A nanobody against a DUF732 protein from Auritidibacter

A tyrosine on one of the helices of this target, a DUF732 domain-containing protein from Auritidibacter, offers a binder both an aromatic ring to lie against and a hydroxyl for hydrogen bonding. The rest of the site combines hydrophobic helix side chains with residues from loops. The binder is a nanobody of 126 residues, numbered sequentially along its chain and not by an antibody scheme. All structures and binding effects described here are computed, and none is measured.

Target sequence: MRLRHLSLITLATGLALTGCSSGGDDALEDSCEQLQGLPEPADEGFIEQAEEIKNNASDEQLRHGIDQVISMAEILEDHRTGDTSDTDAYAEVVELADDDEFVDGMTYLQDHCEVQF

Starting nanobody: QVQLVESGGGLVQAGDSLRLSCAASGRTLYTLLAGWFRQALGKEREFVAVIIWVDGTTYYTDSVKGRFTISRDNAKNTVYLQMNSLKPEDTAVYYCARSPRLDLSLLEREGLYDYWGQGTQVTVSS

This is the structural model for those sequences.
Amino acid sequence: MRLRHLSLITLATGLALTGCSSGGDDALEDSCEQLQGLPEPADEGFIEQAEEIKNNASDEQLRHGIDQVISMAEILEDHRTGDTSDTDAYAEVVELADDDEFVDGMTYLQDHCEVQF
Amino acid sequence: QVQLVESGGGLVQAGDSLRLSCAASGRTLYTLLAGWFRQALGKEREFVAVIIWVDGTTYYTDSVKGRFTISRDNAKNTVYLQMNSLKPEDTAVYYCARSPRLDLSLLEREGLYDYWGQGTQVTVSS
């Protein structure tokens, strides 16, 4: 256990350095990169992947934005599986897009993650 | 405030291809519809193509079906119009347009679109 002495010194300085307040920005940037890698919201598997990104994210506004994308993707899934017609699916999307929380969430993703769903 | 800027217009010969681009800049608003209209000299502006942003579904006026393709790029917030097999009748100023609204019965109506570019000239010589 030769290196315990130096590891402890490194730990003390390393952990204190996370207090530079950049940790939140790095985690947000990592989550944004994952969002940019998602398939289209209408694609199979989108919701599961989006939920995984949300569950690993700590930024409340990012989690809220991902929830809004999931709500839209659920409408599109019902359409893809034949449960709703084109007209009914788009009417639901329009209704969702009239919601301030949806617009705020999608705008946050566009402004901070440079992705538009 | 959203600003739409078209590019890619020019003078070409019949049978040639062109690709138009429409980039959005400024404060971003959520887009449900993005489309292209065109206006030939002395004529009213007419619908060309539209894409529904959320799922990529497209609609075209009959005279361009099979020759023109509309597409969009989420990461660049940009809409494209690929124009193949151009004809002199395609000569016009091309405008991109966007709307935060969606109504399948009004896709071809100018009044549905809230944001417009300034236009780019496409000229097809015979």
């Amino acid at each position: 256990m030769r290196l315990r002495h130096l590891s402890l010194i490194t730990l003390a300085t390393g952990l204190a350095l996370t207090g530079c307040s950049s940790g939140g920005d790095d985690a947000l940037e990592d989550s944004c990169e994952q969002l940019q890698g998602l398939p289209e919201p209408a694609d199979e598997g989108f919701i599961e992947q989006a939920e995984e990104i949300k569950n690993n994210a700590s930024d409340e506004q990012l989690r809220h934005g991902i929830d809004q994308v999931i709500s839209m993707a659920e409408i599109l899934e019902d359409h893809r599986t034949g449960d709703t017609s084109d007209t009914d699916a788009y009417a639901e999307v329009v209704e969702l897009a009239d919601d301030d929380e949806f617009v705020d969430g999608m705008t946050y993703l566009q402004d901070h993650c440079e992705v538009q769903f | 405030q959203v600003q739409l800027v078209e590019s890619g217009g020019g003078l070409v010969q019949a049978g040639d291809s062109l690709r138009l681009s429409c980039a959005a800049s400024g404060r971003t608003l959520y887009t449900l519809l993005a489309g292209w209209f065109r206006q030939a000299l002395g004529k009213e502006r007419e619908f060309v193509a539209v894409i529904i942003w959320v799922d990529g579904t497209t609609y075209y006026t009959d005279s361009v079906k099979g020759r023109f393709t509309i597409s969009r790029d989420n990461a660049k917030n940009t809409v494209y119009l690929q124009m193949n097999s151009l004809k002199p009748e395609d000569t016009a100023v091309y405008y991109c347009a966007r709307s935060p609204r969606l109504d399948l019965s009004l896709l071809e109506r100018e009044g549905l679109y809230d944001y417009w570019g300034q236009g780019t000239q496409v000229t097809v010589s015979s």

The tyrosine is target Y90. In the starting complex it meets the nanobody's I52, D55 and T57 from CDR2, and L102 and L104 from CDR3. CDR1 reaches target F102, M106 and Q110, while framework R72 forms a salt bridge with target E40. Each candidate carries one mutation and is compared with the reference, the best design up to that point.

The first candidate is P100→T, in CDR3, where the proline has no lasting contact with the target. One would expect this variant to bind about as tightly as the reference. The threonine makes no lasting contact either, and a salt bridge that appears between binder R27 and target D111 brings no net gain. The proline ring seems dispensable, but the starting design remains the reference.

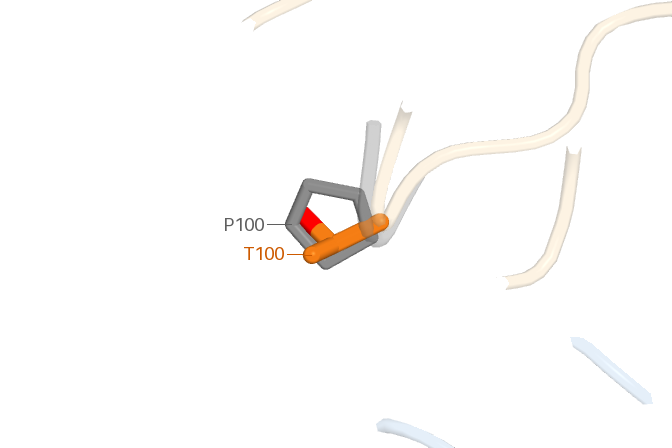
P100→T, with the old side chain in gray and the new one in orange; target residues, blue in these close-ups, are too distant to appear here. Each close-up shows one of several predicted models, with close polar atoms joined by dashes; only those that persist from model to model count as bonds in the text.

L29→G removes a CDR1 side chain that only grazes target Q110. As far as predicted binding goes, the mutation is beneficial, and it enters the reference. Glycine has no steady contact of its own, but binder L32 now rests on target V94, and the bridge between R27 and target D111 appears again. That bridge did not help the previous candidate, so a likelier explanation is that glycine's backbone freedom lets CDR1 settle against the helix.

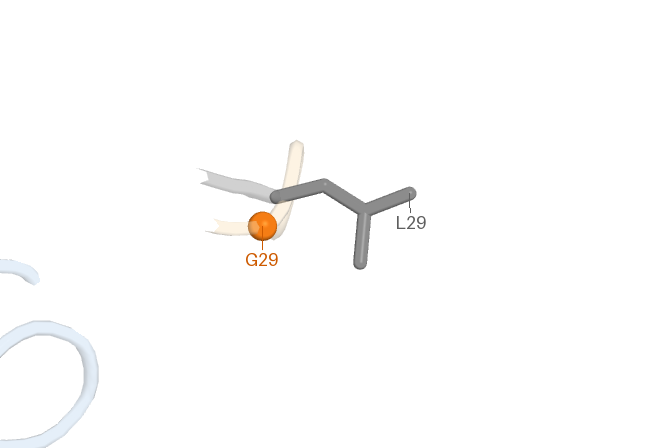
L29→G, with no target residue near enough to be drawn.

In CDR2, W53→R replaces a tryptophan that lies against target Q116 and F117 and hydrogen-bonds to the Q116 backbone. Computed affinity is essentially retained, and the reference is unchanged. The arginine merely brushes those residues, and binder N74 also loses touch with Q116. Since so much can be given up at so little cost, the tryptophan's contacts probably contribute little.

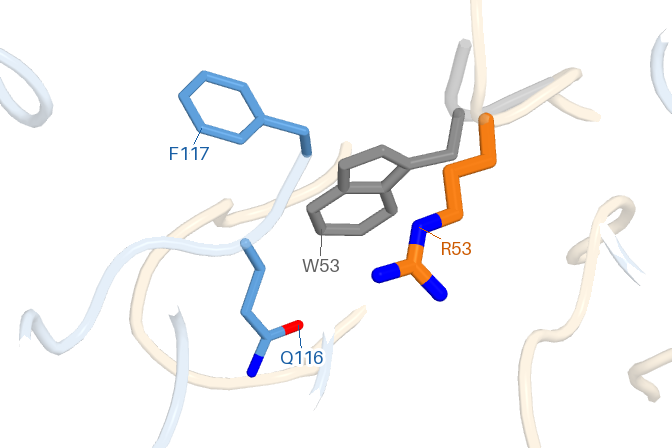
W53→R beside target Q116 and F117.

Its neighbor is changed in I52→R, where the isoleucine sits against target Y90. One would expect this variant to bind far more weakly than the reference, and it is dropped. No reliable pose emerges, so there are no new contacts to describe. A long, charged side chain plausibly cannot be accommodated where a compact hydrocarbon meets the ring.

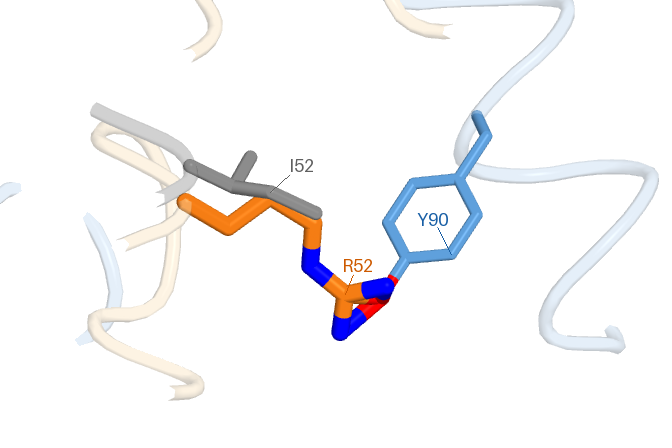
I52→R next to target Y90.

L32→F enlarges the CDR1 leucine that now covers target V94 and A97. For predicted binding the mutation is detrimental, and leucine stays. The phenylalanine keeps both partners and also reaches target V93. Touching more of the helix is therefore no guarantee of a better fit, perhaps because the rigid ring is too bulky for this spot.

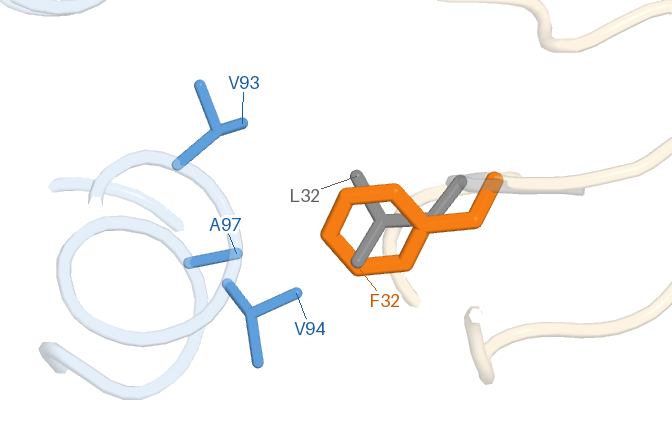
L32→F against target V93, V94 and A97.

R27→M, also in CDR1, replaces the arginine that leans on target T107 and pairs with target D111. Computed affinity improves, and this candidate becomes the reference. The methionine holds no steady contact, and the links from binder W53 and N74 to target Q116 disappear too. These losses do not explain the gain, though they suggest that the salt bridge was worth little, as is common for ion pairs exposed to water.

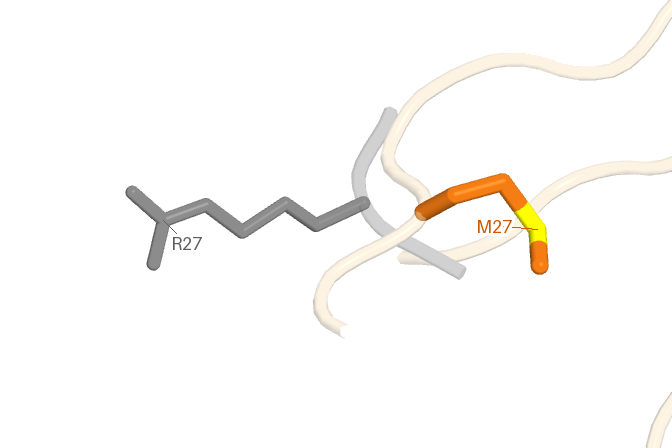
R27→M, with the earlier binder laid onto the new pose and no target residue within drawing range.

Y30→F removes the hydroxyl from a CDR1 tyrosine that nestles among target M72, A97, F102 and F117 and hydrogen-bonds to the F117 backbone. The variant is expected to bind more weakly than the reference and is not kept. Phenylalanine preserves the hydrophobic contacts and adds target M106, but cannot form the hydrogen bond, and binder V54 slips off target V93. The hydroxyl probably fixes the ring in place while satisfying a polar backbone group.

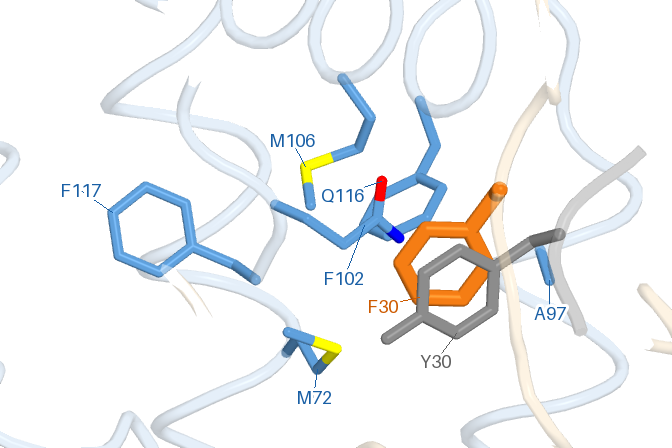
Y30→F among target M72, A97, F102, M106, Q116 and F117.

L32→M offers a flexible, unbranched chain in place of the leucine on target V94 and A97. Its predicted effect on binding is unfavorable, so the reference stands. Methionine touches target V93 and V94 but leaves A97, and a new hydrogen bond from binder N74 to target E40 does not compensate. Both replacements at position 32 extend toward V93 and both fall short, which suggests that leucine's shorter, branched shape suits this patch.

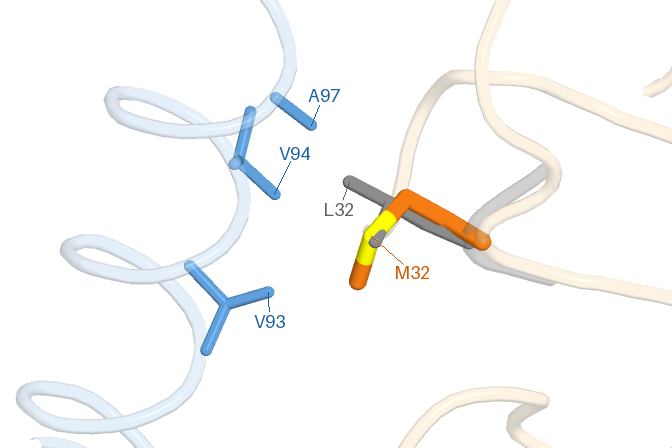
L32→M with target V93, V94 and A97.

L106→E puts a negative charge in CDR3, at a leucine with no persistent target contact. Modelled affinity rises over the reference, and the mutation is carried forward. The glutamate likewise stays clear of the target, so the contacts offer no explanation. An indirect effect on the shape or solvation of the loop is possible.

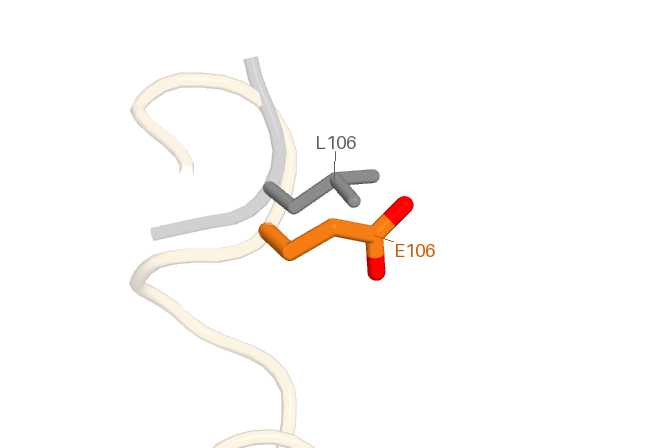
L106→E, with no target residue close enough to show.

T57→N exchanges one small polar residue for another in CDR2, where the threonine hydrogen-bonds to target Y90. One would expect the variant to bind about as well as the reference, which keeps its threonine. Asparagine forms a hydrogen bond to the same tyrosine. The position appears to tolerate a change of shape when that bond survives.

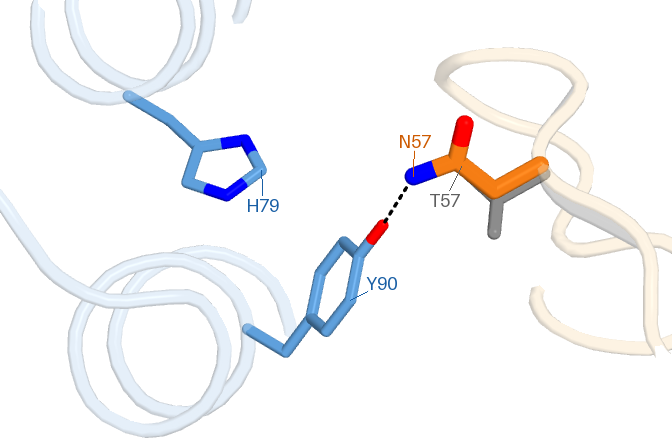
T57→N near target H79 and Y90.

Y30→F returns, now in the background containing E106. The tyrosine here contacts target M72, A97, F102, M106 and F117, and still bonds to the F117 backbone. As far as predicted binding goes, the mutation is strongly detrimental, and it is again discarded. Phenylalanine keeps every hydrophobic partner and gives up only the hydrogen bond, making this the clearer evidence that the hydroxyl matters.

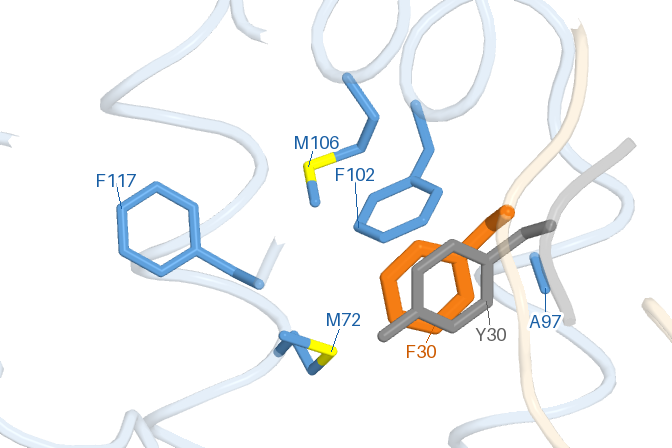
Y30→F surrounded by target M72, A97, F102, M106 and F117.

D55→G removes the CDR2 aspartate that both lies against target Y90 and hydrogen-bonds to it. Computed affinity is greatly diminished, and the aspartate stays. Glycine scarcely reaches the tyrosine, and the binder's L32, V54 and L104 lose target A97, V93 and Y90, respectively. Binder Y30 and W53 pick up contacts with target Q116 instead. The aspartate seems to help hold the whole nanobody against the helix.

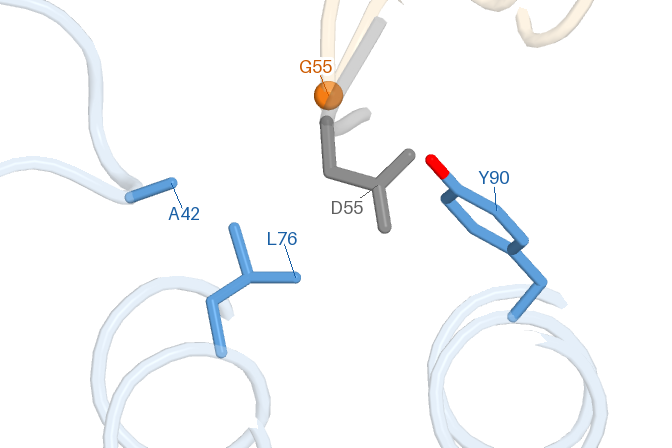
D55→G with target A42, L76 and Y90.

D55→L replaces the same aspartate, and its hold on target Y90, with a nonpolar side chain of similar shape. This variant would be expected to bind much more weakly than the reference, and is set aside. Leucine touches target L76 and Y90, but the hydrogen bonds to Y90 from both position 55 and binder T57 are gone. Binder Y30 leaves target M72 and, with W53, again meets Q116. Filling the space evidently does not substitute for the carboxylate.

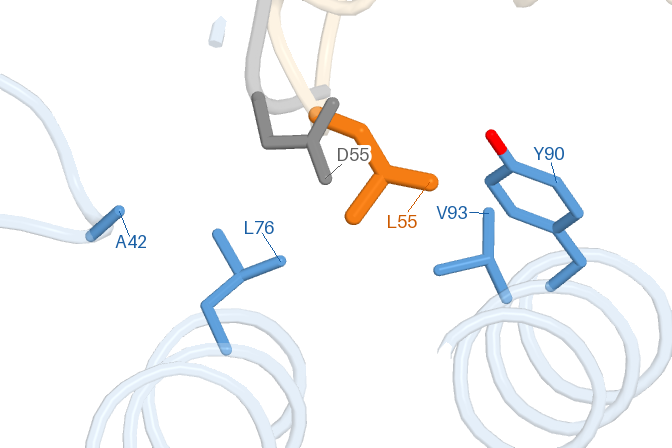
D55→L amid target A42, L76, Y90 and V93.

In CDR3, L102→Y puts an aromatic ring where leucine contacts target Y90. The mutation is predicted to be very harmful to binding, and leucine is retained. The new tyrosine still meets Y90, but the nanobody shifts, pulling L32 off target V94 and A97, and V54 off target V93. The larger side chain probably acts as a wedge, keeping its own contact at the expense of others.

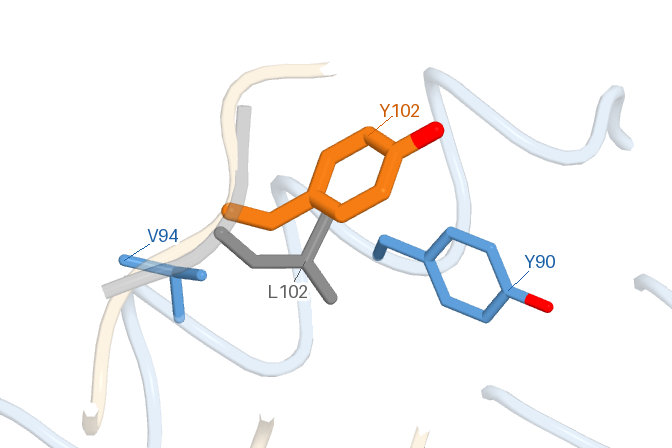
L102→Y beside target Y90 and V94.

V54→F enlarges the CDR2 valine that sits among target M72, L76 and V93. Modelled affinity falls below that of the reference, which remains in place. The phenylalanine keeps those partners and adds target Y90, while binder W53 and N74 regain hydrogen bonds with target Q116. The chemistry suits this hydrophobic recess, so the likely difficulty is size.

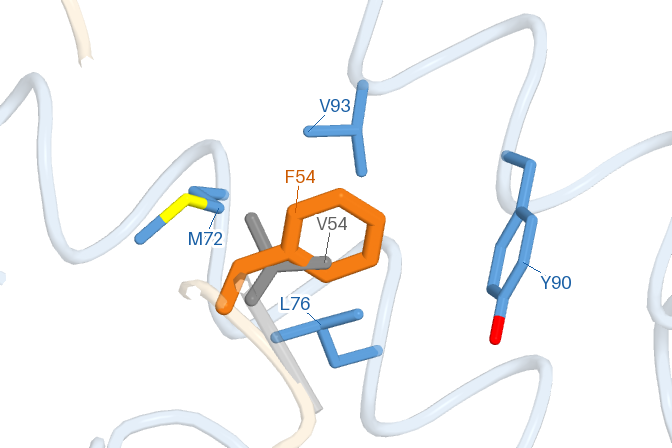
V54→F among target M72, L76, Y90 and V93.

D55→I tries a side chain branched close to the backbone in place of the aspartate bonded to target Y90. One would expect far weaker binding than with the reference, and the candidate is rejected. Its placement on the target is too uncertain for contacts to be read. Like glycine and leucine, isoleucine has no side-chain group able to accept a hydrogen bond, which is the simplest explanation covering all three.

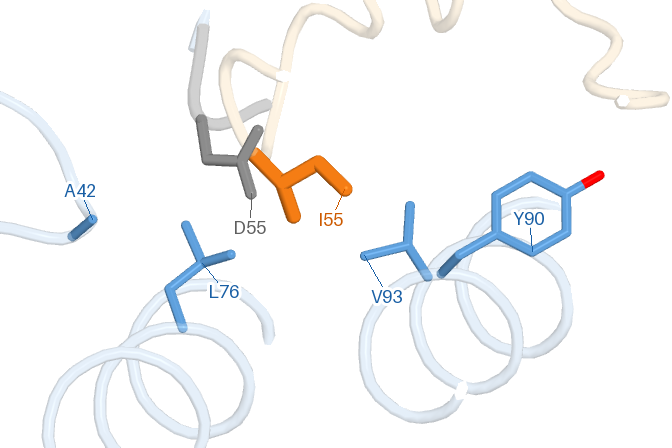
D55→I in the vicinity of target A42, L76, Y90 and V93.

L104→D introduces a carboxylate at another CDR3 leucine resting on target Y90. For predicted binding this is severely detrimental, and the reference is kept. The aspartate makes only glancing contact with target T87 and Y90, and binder T57 loses its hydrogen bond to the tyrosine. The side chain that serves well at position 55 is thus unsuited here, probably because this side of the ring needs nonpolar cover.

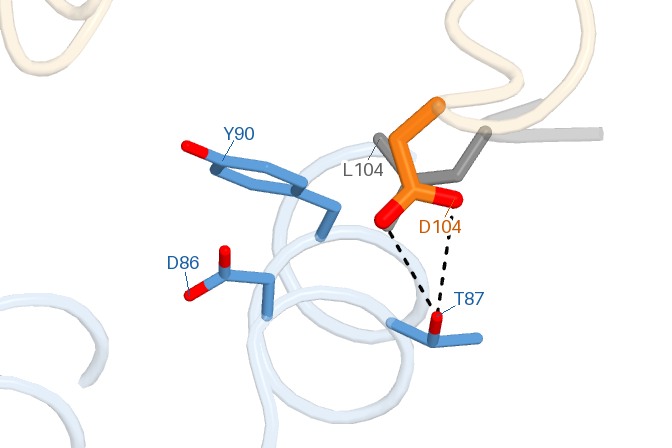
L104→D near target D86, T87 and Y90.

V54→H places a polar ring at the valine between target M72, L76 and V93. Computed affinity drops sharply, and the mutation is not adopted. Like phenylalanine, histidine adds target Y90 to these contacts, and W53 and N74 return to target Q116. This time, however, binder D55 no longer lies against Y90 and T57 loses its hydrogen bond. Both rings appear too large, and histidine probably pays a further cost for burying polar atoms.

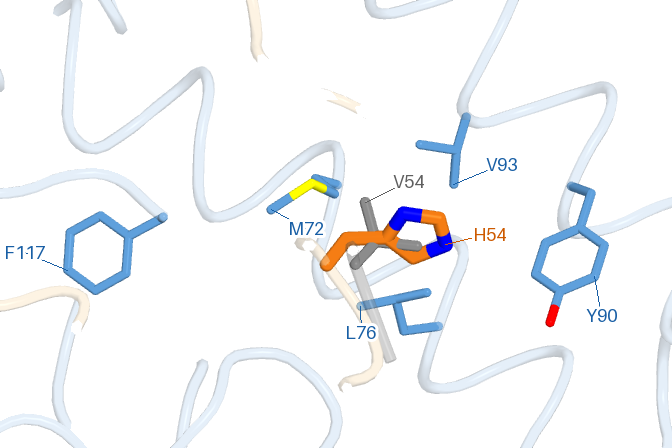
V54→H with target M72, L76, Y90, V93 and F117.

The best design overall combines L29→G, R27→M and L106→E. It is predicted to bind far better than the starting nanobody, with a confidently modelled interface. None of its new side chains holds a steady contact with the target, so their benefit is presumably indirect.

Final nanobody: QVQLVESGGGLVQAGDSLRLSCAASGMTGYTLLAGWFRQALGKEREFVAVIIWVDGTTYYTDSVKGRFTISRDNAKNTVYLQMNSLKPEDTAVYYCARSPRLDLSELEREGLYDYWGQGTQVTVSS

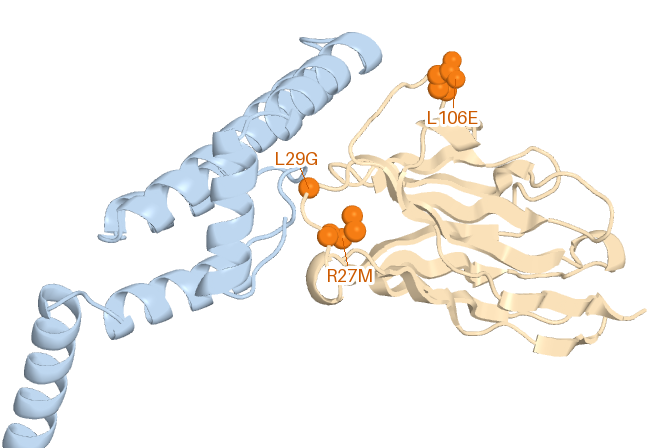
The final complex, with the target in pale blue, the nanobody in pale orange and the side chains that differ from the start as orange spheres.

The predictions favor a binder that surrounds target Y90 with both kinds of chemistry: compact hydrocarbon from I52, L102 and L104, and hydrogen bonds from D55 and from threonine or asparagine at 57. They also favor a tyrosine at binder position 30, its ring among target M72, A97, F102, M106 and F117 and its hydroxyl on the F117 backbone. Between these anchors, modest aliphatic residues fit best, with V54 on target M72, L76 and V93, and L32 on target V94 and A97. The salt bridge from binder R72 to target E40 persists, though its value is untested.

The predictions disfavor aromatic rings at binder positions 32, 54 and 102, methionine at 32, arginine at 52, aspartate at 104, and any loss of the polar groups at 30 and 55. Added contacts with target D111 or Q116 appear to count for little, and are a poor trade for a close fit around Y90 and the neighboring hydrophobic surface.